Exploring mutations in a nanobody against the toxin RelE

The target is the addiction module toxin RelE from the Microgenomates group, possibly one domain of the full protein.

Target sequence: MFRISISPEAKSQLKSIKKRHQNAIKIVIDDLKENPYLGKPLGRELTGKYSYRVGIYRIIYKINKKDKTVQILTAGHRSSVYN

Starting nanobody: QVQLVESGGGLVQAGGSLRLSCAASGFTYDNYVIAWYRQAPGKEREWVAAISWRSGSTRYADSVKGRFTISRDNAKNTVYLQMNSLKPEDTAVYYCNVLELSPDGDPREYWGQGTQVTVSA

The two are predicted to dock like this:
């Protein structure tokens, strides 16, 4: 089972979302502990990163296989996380 | 249409147990989170526990960790809240909440009518 690490940027982005949705997104992030490959691998400039779709929200992350850690890099509305 | 029906509330002595049920139906997507909230007299509604329908991942408020367990039965479309070691401060109306995470728009949120839990000293 993988551990979850959430970046300061991702924590800040989550705070801008409605509080009730924040709790739901955090639980969905925990889905990645059992299967970090639920997200879609990204290409081009974002090669090595994954995007997990959660309704209108996206969770952008990396997988560190050696440490068994999912590193959440950004999280928020789909219009803002790829900028 | 999504419908949520809570049951299992009642009066119990401190140290006792209750199991709440939330029967849920009518979802279009399989990506949703079911949560229990509670509201005591004179207080704001507070989050208690939640479960991801897809994976079964759970989270708990600190005040209930180790005492409450949220679970699901996919065959019955039902989520349970097992409440053990109940305290008078657990007295509240308990609400089932669903956040449906549609890929096409804003998340859709649904609430049940609530079920009263009363824990006597």
């Amino acid at each position: 089972m993988f551990r979850i690490s959430i970046s300061p940027e991702a924590k800040s982005q989550l705070k801008s979302i409605k509080k009730r949705h924040q709790n739901a997104i955090k639980i969905v992030i925990d889905d990645l502990k059992e299967n970090p490959y639920l997200g879609k691998p990204l290409g081009r400039e974002l090669t090595g990163k994954y995007s997990y779709r959660v309704g209108i929200y996206r969770i952008i992350y990396k997988i560190n296989k050696k440490d068994k850690t999912v590193q959440i890099l950004t999280a928020g509305h789909r219009s803002s996380v790829y900028n | 249409q999504v419908q949520l029906v809570e049951s299992g509330g009642g009066l119990v002595q401190a140290g006792g147990s209750l199991r709440l049920s939330c029967a849920a139906s009518g979802f279009t997507y399989d990506n949703y989170v079911i949560a229990w909230y509670r509201q005591a007299p004179g207080k704001e509604r507070e989050w208690v526990a939640a479960i991801s329908w897809r994976s079964g991942s759970t989270r708990y408020a600190d005040s209930v960790k180790g005492r409450f367990t949220i679970s699901r039965d996919n065959a019955k479309n039902t989520v349970y809240l097992q409440m053990n070691s109940l305290k008078p401060e657990d007295t509240a109306v308990y609400y089932c909440n669903v956040l449906e995470l549609s890929p096409d728009g804003d998340p859709r949120e649904y609430w049940g009518q609530g079920t009263q839990v009363t824990v006597s000293a």

The site spans a helical stretch of the target from Arg20 to Glu34, the loop from Asn35 to Lys40, a strand and turn from Ser51 to Ile56, and Arg78. Numbering is sequential along each chain and follows no antibody scheme.

All structures and binding effects here come from a computer model, and none is measured. Each variant is compared with the parent sequence, the best design up to that point. The starting nanobody has no reliably predicted position on the target.

Problem: What does aspartate in place of the binder's Ser55 do? This CDR2 serine has no dependable contacts to begin with.

Solution: Predicted affinity decreases. The variant also lacks a definite pose, so contacts offer no explanation. Ser55 stays.

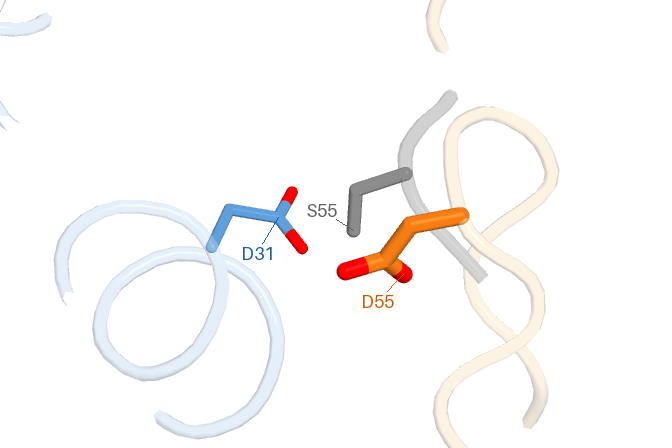
Aspartate in place of Ser55 near target Asp31, with the old side chain gray, the new one orange and target residues blue, as in every close-up. The close-ups each come from a single predicted structure, whose polar contacts are dashed; a bond that most other predictions lack is treated as absent in the text.

Problem: What about tyrosine in place of Arg54 in CDR2, with tryptophan in place of Gly105 in CDR3? Neither original residue has an established partner.

Solution: The pair is predicted to strengthen binding and enters the parent sequence. A defined pose emerges, with Tyr54 lying against the target's Asp31, Glu34, Asn35 and Leu38 and hydrogen bonding to Asn35. Trp105 only grazes target Arg53. Tyrosine's broad ring and polar tip plausibly suit this mixed surface, although neither mutation is tested alone.

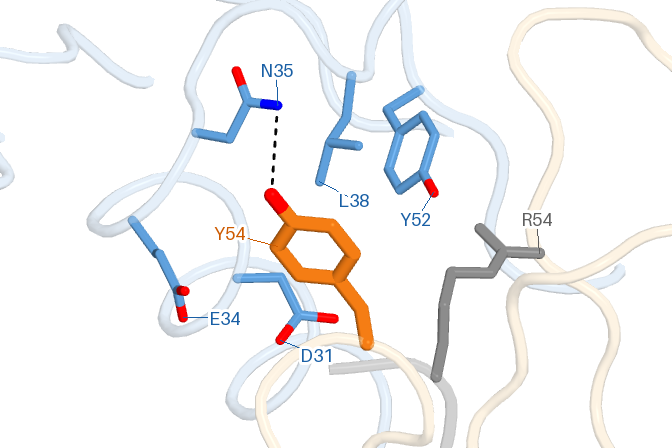
Tyrosine in place of Arg54, with target Asp31, Glu34, Asn35, Leu38 and Tyr52.

Problem: How does valine fare in place of Ser57, a CDR2 residue that brushes the target's Ile27 and Asp30?

Solution: Predicted affinity decreases sharply, and the pose becomes uncertain. A hydroxyl may suit the neighborhood of a carboxylate better than a branched hydrocarbon does. The serine is kept.

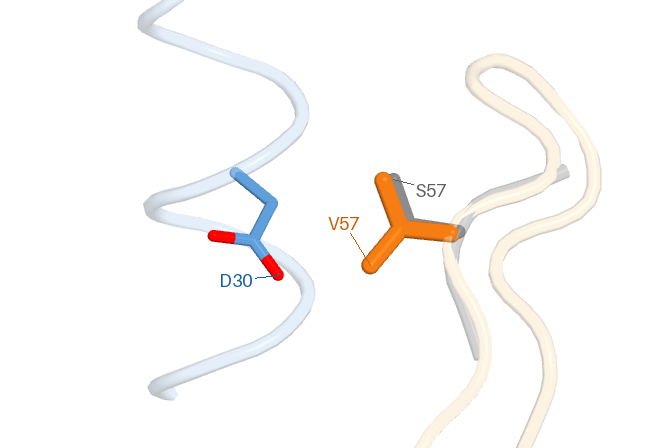
Valine in place of Ser57 beside target Asp30, overlaid on the parent's pose.

Problem: What follows from lysine in place of Arg108, a CDR3 residue with no consistent target contact?

Solution: This mutation is predicted to weaken binding greatly and is set aside. No reliable pose remains, which the contacts do not explain.

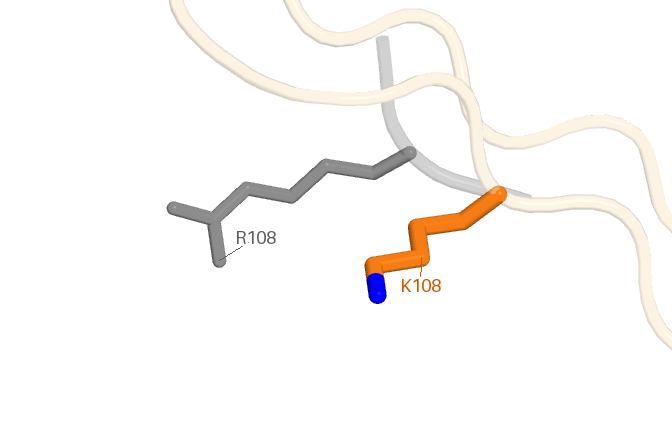
Lysine in place of Arg108, with no target residue close enough to show.

Problem: The binder's Leu101, in CDR3, rests on the target's Val28, Tyr52 and Val54. What does valine in its place do?

Solution: Predicted affinity increases greatly, and Val101 joins the parent sequence. It touches the same three residues, while binder Asn31 gains a hydrogen bond to target Asp31. The shorter side chain probably fits this hydrophobic patch more snugly, letting neighboring loops settle.

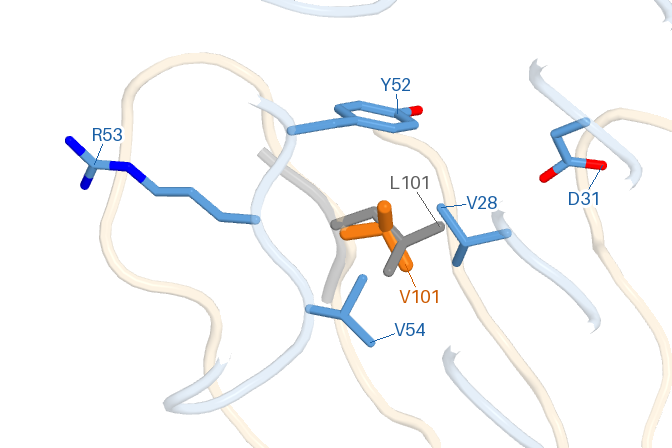
Valine in place of Leu101, with target Val28, Asp31, Tyr52, Arg53 and Val54.

Problem: Consider asparagine in place of Tyr54, with valine in place of both Ser57 and Leu99. Tyr54 covers the target's Asp31, Glu34, Asn35 and Leu38, Ser57 hydrogen bonds to target Asp30, and Leu99 skims target Ala24, Val54 and Gly55. What changes?

Solution: A large decrease in predicted affinity leaves the parent sequence in place. Asn54 makes no lasting contact, Val57 meets Asp30 without a hydrogen bond, and Val99 leans on target Val54. Binder Tyr37 gains a hydrogen bond to the target's Arg20 backbone, but binder Asn31 loses one to target Tyr52. Losing the ring and the serine hydroxyl could both contribute.

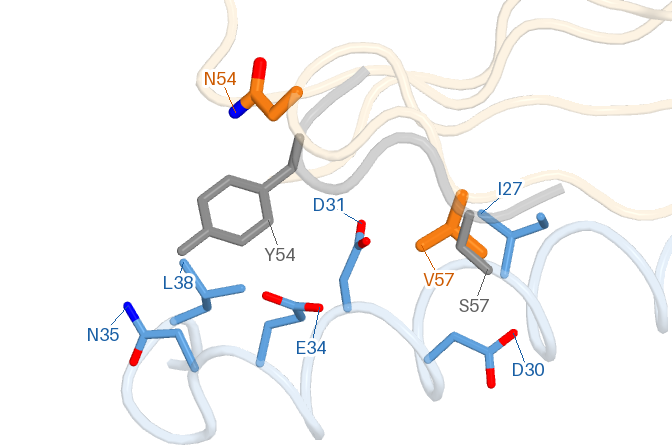
Asparagine in place of Tyr54 and valine in place of Ser57, with target Ile27, Asp30, Asp31, Glu34, Asn35 and Leu38.

Problem: Asp104 in CDR3 forms a salt bridge with target Lys40 and a backbone hydrogen bond to target Arg53. What is the effect of arginine in its place?

Solution: Predicted affinity is essentially unchanged, and Asp104 stays. Arginine gives up the salt bridge but keeps the backbone bond, suggesting that this charge pair contributes little.

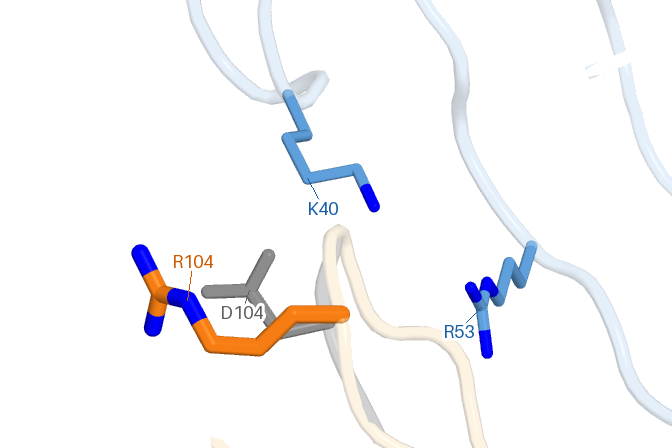
Arginine in place of Asp104, with target Lys40 and Arg53.

Problem: What happens with proline in place of Ser102 and aspartate in place of Glu109? In CDR3, Ser102 bonds backbone to backbone with target Arg53, and Glu109 forms a salt bridge with target Arg20.

Solution: Together they are predicted to weaken binding severely and are dropped. The model finds no dependable pose. Proline lacks a backbone amide hydrogen and aspartate has less reach than glutamate, so either could disrupt a contact.

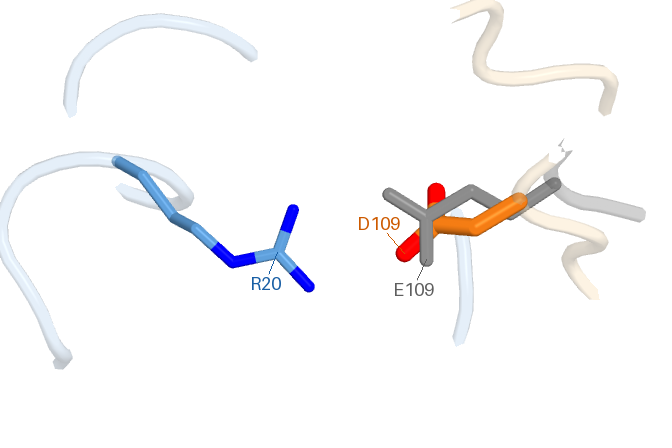
Aspartate in place of Glu109 near target Arg20, overlaid on the parent's pose.

Problem: And leucine alone in place of Ser102, the backbone partner of target Arg53?

Solution: Predicted affinity decreases steeply, so the serine remains. The pose is again unresolved. Leucine can form backbone hydrogen bonds, which points to its bulk or missing hydroxyl as the likely difficulty.

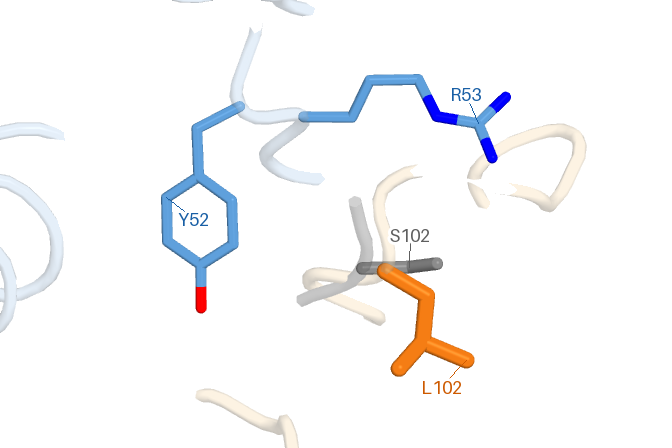
Leucine in place of Ser102, with target Tyr52 and Arg53.

Problem: How does the smaller valine compare in place of Ser102, at that same backbone link to target Arg53?

Solution: It too is predicted to weaken binding greatly and is discarded. Val102 scarcely reaches Arg53. Binder Asn31 and Ser57 lose their hydrogen bonds to target Asp31 and Asp30, and Tyr54 stops resting on target Asn35. A small polar residue at 102 may help hold the wider interface in register.

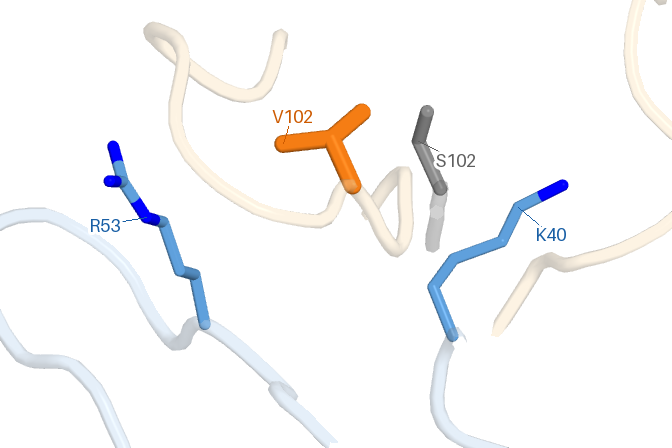
Valine in place of Ser102, with target Lys40 and Arg53 and the parent overlaid on the new pose.

Problem: With Val101 now present, what does lysine do in place of Arg108, which still has no regular target partner?

Solution: Predicted affinity stays about level, and the parent sequence is retained. Lysine finds no steady partner either. The contrast with its earlier result suggests that a better seated interface tolerates more.

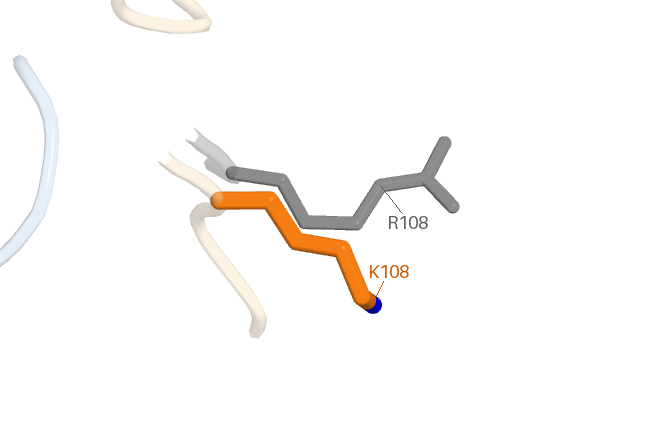
Lysine in place of Arg108, with no target residue within drawing range.

Problem: What comes of tyrosine in place of Val101, serine in place of Asp104 and tryptophan in place of Glu109? Val101 sits on the target's Val28, Tyr52 and Val54, Asp104 engages target Lys40 and Arg53, and Glu109 pairs with target Arg20.

Solution: Predicted affinity decreases heavily, and none is adopted. No clear pose survives. Tyrosine may crowd a patch that favors valine over leucine, but two salt bridges are removed as well, so the cause is unsettled.

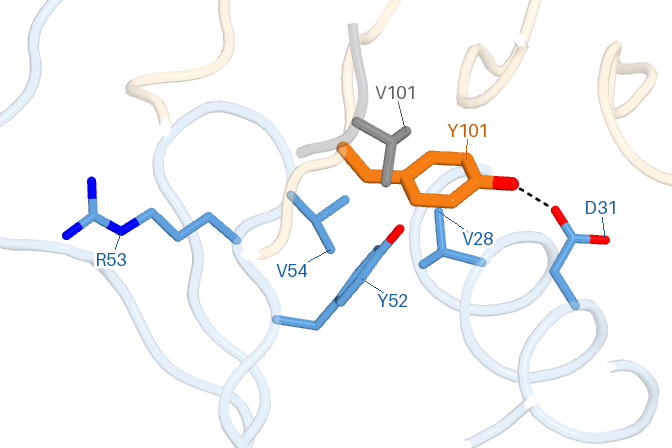
Tyrosine in place of Val101, with target Val28, Asp31, Tyr52, Arg53 and Val54.

Problem: What about phenylalanine in place of Arg59, glycine in place of Trp105 and lysine in place of Arg108? Arg59, in CDR2, touches target Ile27 and forms a salt bridge with Asp30, but also presses against the like-charged Lys26. Trp105 grazes target Arg53, and Arg108 has no steady contact.

Solution: The combination is predicted to strengthen binding and becomes the parent sequence. Phe59 lies on target Ile27 and Asp30, Gly105 makes a backbone hydrogen bond to Arg53, and Lys108 brushes Gly55.

Elsewhere, binder Pro107 gains a backbone hydrogen bond to target Arg78, Glu109 bonds to His21, and Trp111 meets Arg20. Binder Ser57 loses its bond to target Asp30, while Asp104 and Asp106 lose their links to Arg53. Relief of charge repulsion and a more flexible CDR3 may both help, though their shares cannot be separated.

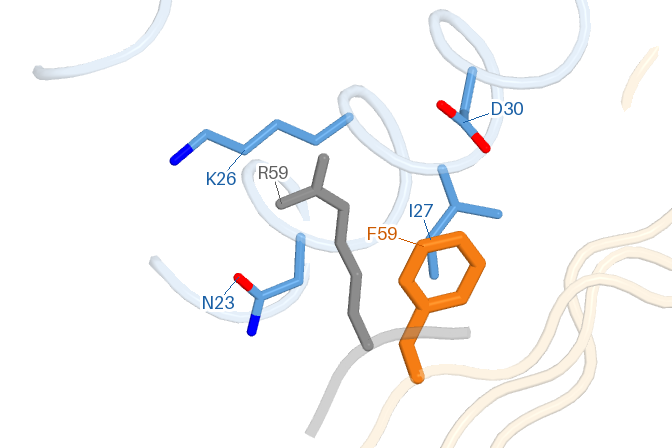
Phenylalanine in place of Arg59, with target Asn23, Lys26, Ile27 and Asp30.

Problem: In CDR2, Ser52 hydrogen bonds to target Asp31, Tyr54 contacts Asp31, Asn35 and Leu38, and Phe59 covers Ile27 and Asp30. What results from aspartate in place of Ser52, asparagine in place of Tyr54 and arginine in place of Phe59?

Solution: The trio is predicted to weaken binding drastically and is not kept. The nanobody has no settled position. Asp52 would probably repel target Asp31, and two aromatic contacts disappear at the same time.

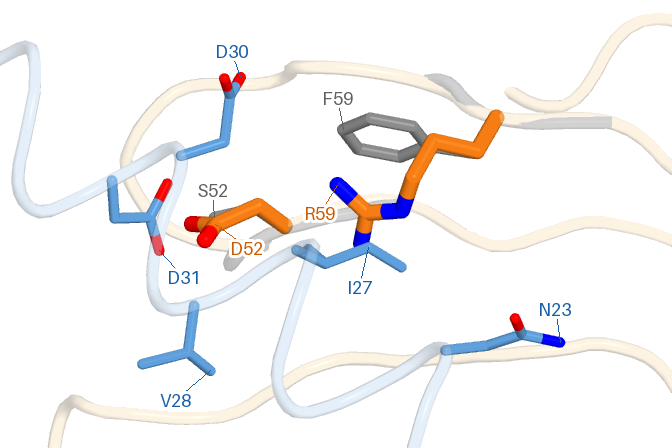
Arginine in place of Phe59 and aspartate in place of Ser52, overlaid on the parent's pose, with target Asn23, Ile27, Val28, Asp30 and Asp31.

Problem: Next come isoleucine in place of Val33, tyrosine in place of Ser52 and asparagine in place of Phe59. Val33, in CDR1, rests on target Ala24 and Ile27, Ser52 bonds to target Asp31, and Phe59 covers target Ile27 and Asp30. How does this variant fare?

Solution: Predicted affinity decreases sharply, and the parent sequence stands. With no trustworthy pose, crowding at 33 or 52 and lost hydrophobic contact at 59 all remain possible causes.

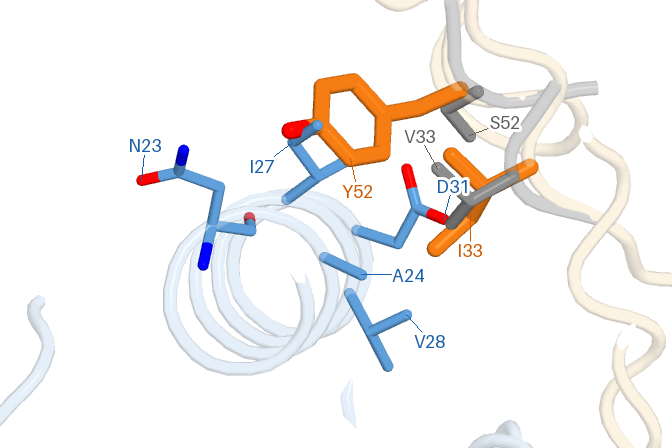
Tyrosine in place of Ser52 and isoleucine in place of Val33, overlaid on the parent's pose, with target Asn23, Ala24, Ile27, Val28 and Asp31.

Problem: What does leucine in place of Val101 do in this background, where the valine still meets target Val28, Tyr52 and Val54?

Solution: The reversal is predicted to weaken binding greatly, so Val101 stays. The pose becomes indefinite, supporting the idea that this patch has room only for a compact side chain.

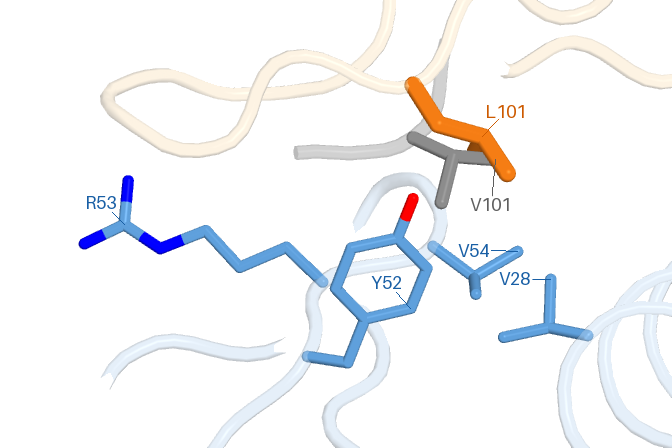
Leucine in place of Val101, with target Val28, Tyr52, Arg53 and Val54.

Problem: Leu99 in CDR3 lies against the target's Val54 and Gly55. What is the effect of tyrosine in its place?

Solution: Predicted affinity increases, and Tyr99 is carried forward. It contacts the target's Arg20, His21, Ala24 and Val54, and hydrogen bonds to His21 and the Arg20 backbone. Binder Glu109 gives up its own bond to His21. The longer ring seems to bridge strand and helix, delivering its hydroxyl to polar partners.

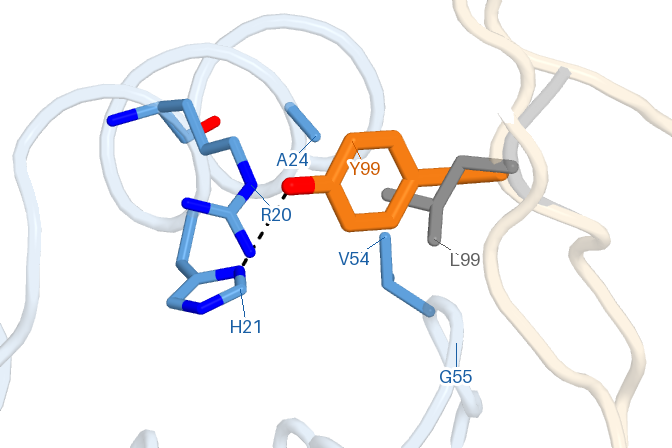
Tyrosine in place of Leu99, with target Arg20, His21, Ala24, Val54 and Gly55.

Problem: Glu100 in CDR3 bonds backbone to backbone with target Gly55. What does aspartate in its place do?

Solution: Predicted affinity decreases greatly, and Glu100 is retained. The Gly55 bond persists, binder Val101 gains contact with target Val54, and Asp104 regains its backbone bond to target Arg53. However, three hydrogen bonds vanish: binder Asn31 to target Asp31, Tyr99 to the Arg20 backbone, and Ser102 to Arg53. The shorter side chain may act indirectly by reshaping CDR3.

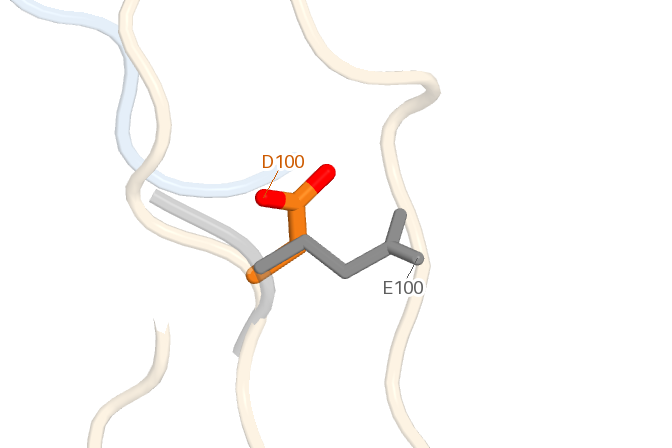
Aspartate in place of Glu100, with no target residue near enough to show.

The best design overall carries Tyr54, Phe59, Tyr99, Val101 and Lys108. It has a confidently modelled interface and is predicted to bind far more strongly than the starting nanobody.

Final sequence: QVQLVESGGGLVQAGGSLRLSCAASGFTYDNYVIAWYRQAPGKEREWVAAISWYSGSTFYADSVKGRFTISRDNAKNTVYLQMNSLKPEDTAVYYCNVYEVSPDGDPKEYWGQGTQVTVSA

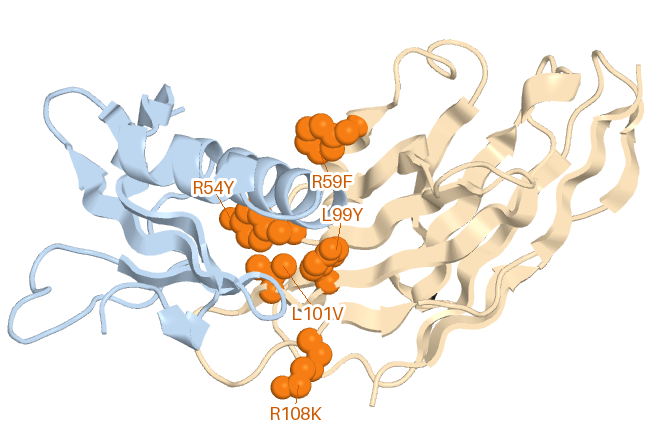
The final complex, with the target pale blue, the binder pale orange and side chains that differ from the start as orange spheres.

On this target, the predictions favor a CDR3 that follows the strand, with binder Glu100, Ser102 and Gly105 making backbone hydrogen bonds to target Gly55 and Arg53. Single mutations most clearly support compact valine at 101 against target Val28 and Tyr52, tyrosine at 99 reaching target Arg20 and His21, serine at 102 and glutamate at 100.

Along the helix, the favored design places small polar groups, binder Asn31, Ser52 and Ser55, around target Asp31, and Val33 on target Ala24 and Ile27. Aromatic rings flank them, Tyr54 by target Asn35 and Leu38 and Phe59 over target Ile27, although both arrived alongside other mutations. Binder Asp106 and Glu109 pair with target Arg78 and Arg20, while Tyr37 and Trp111 also rest on Arg20.

The predictions argue against larger residues at binder position 101, hydrophobic replacements for Ser102 or Ser57, a shorter acid at 100, and probably negative charge facing target Asp31. Charge at 104 appears to matter little, and the choice between arginine and lysine at 108 depends on the surrounding sequence.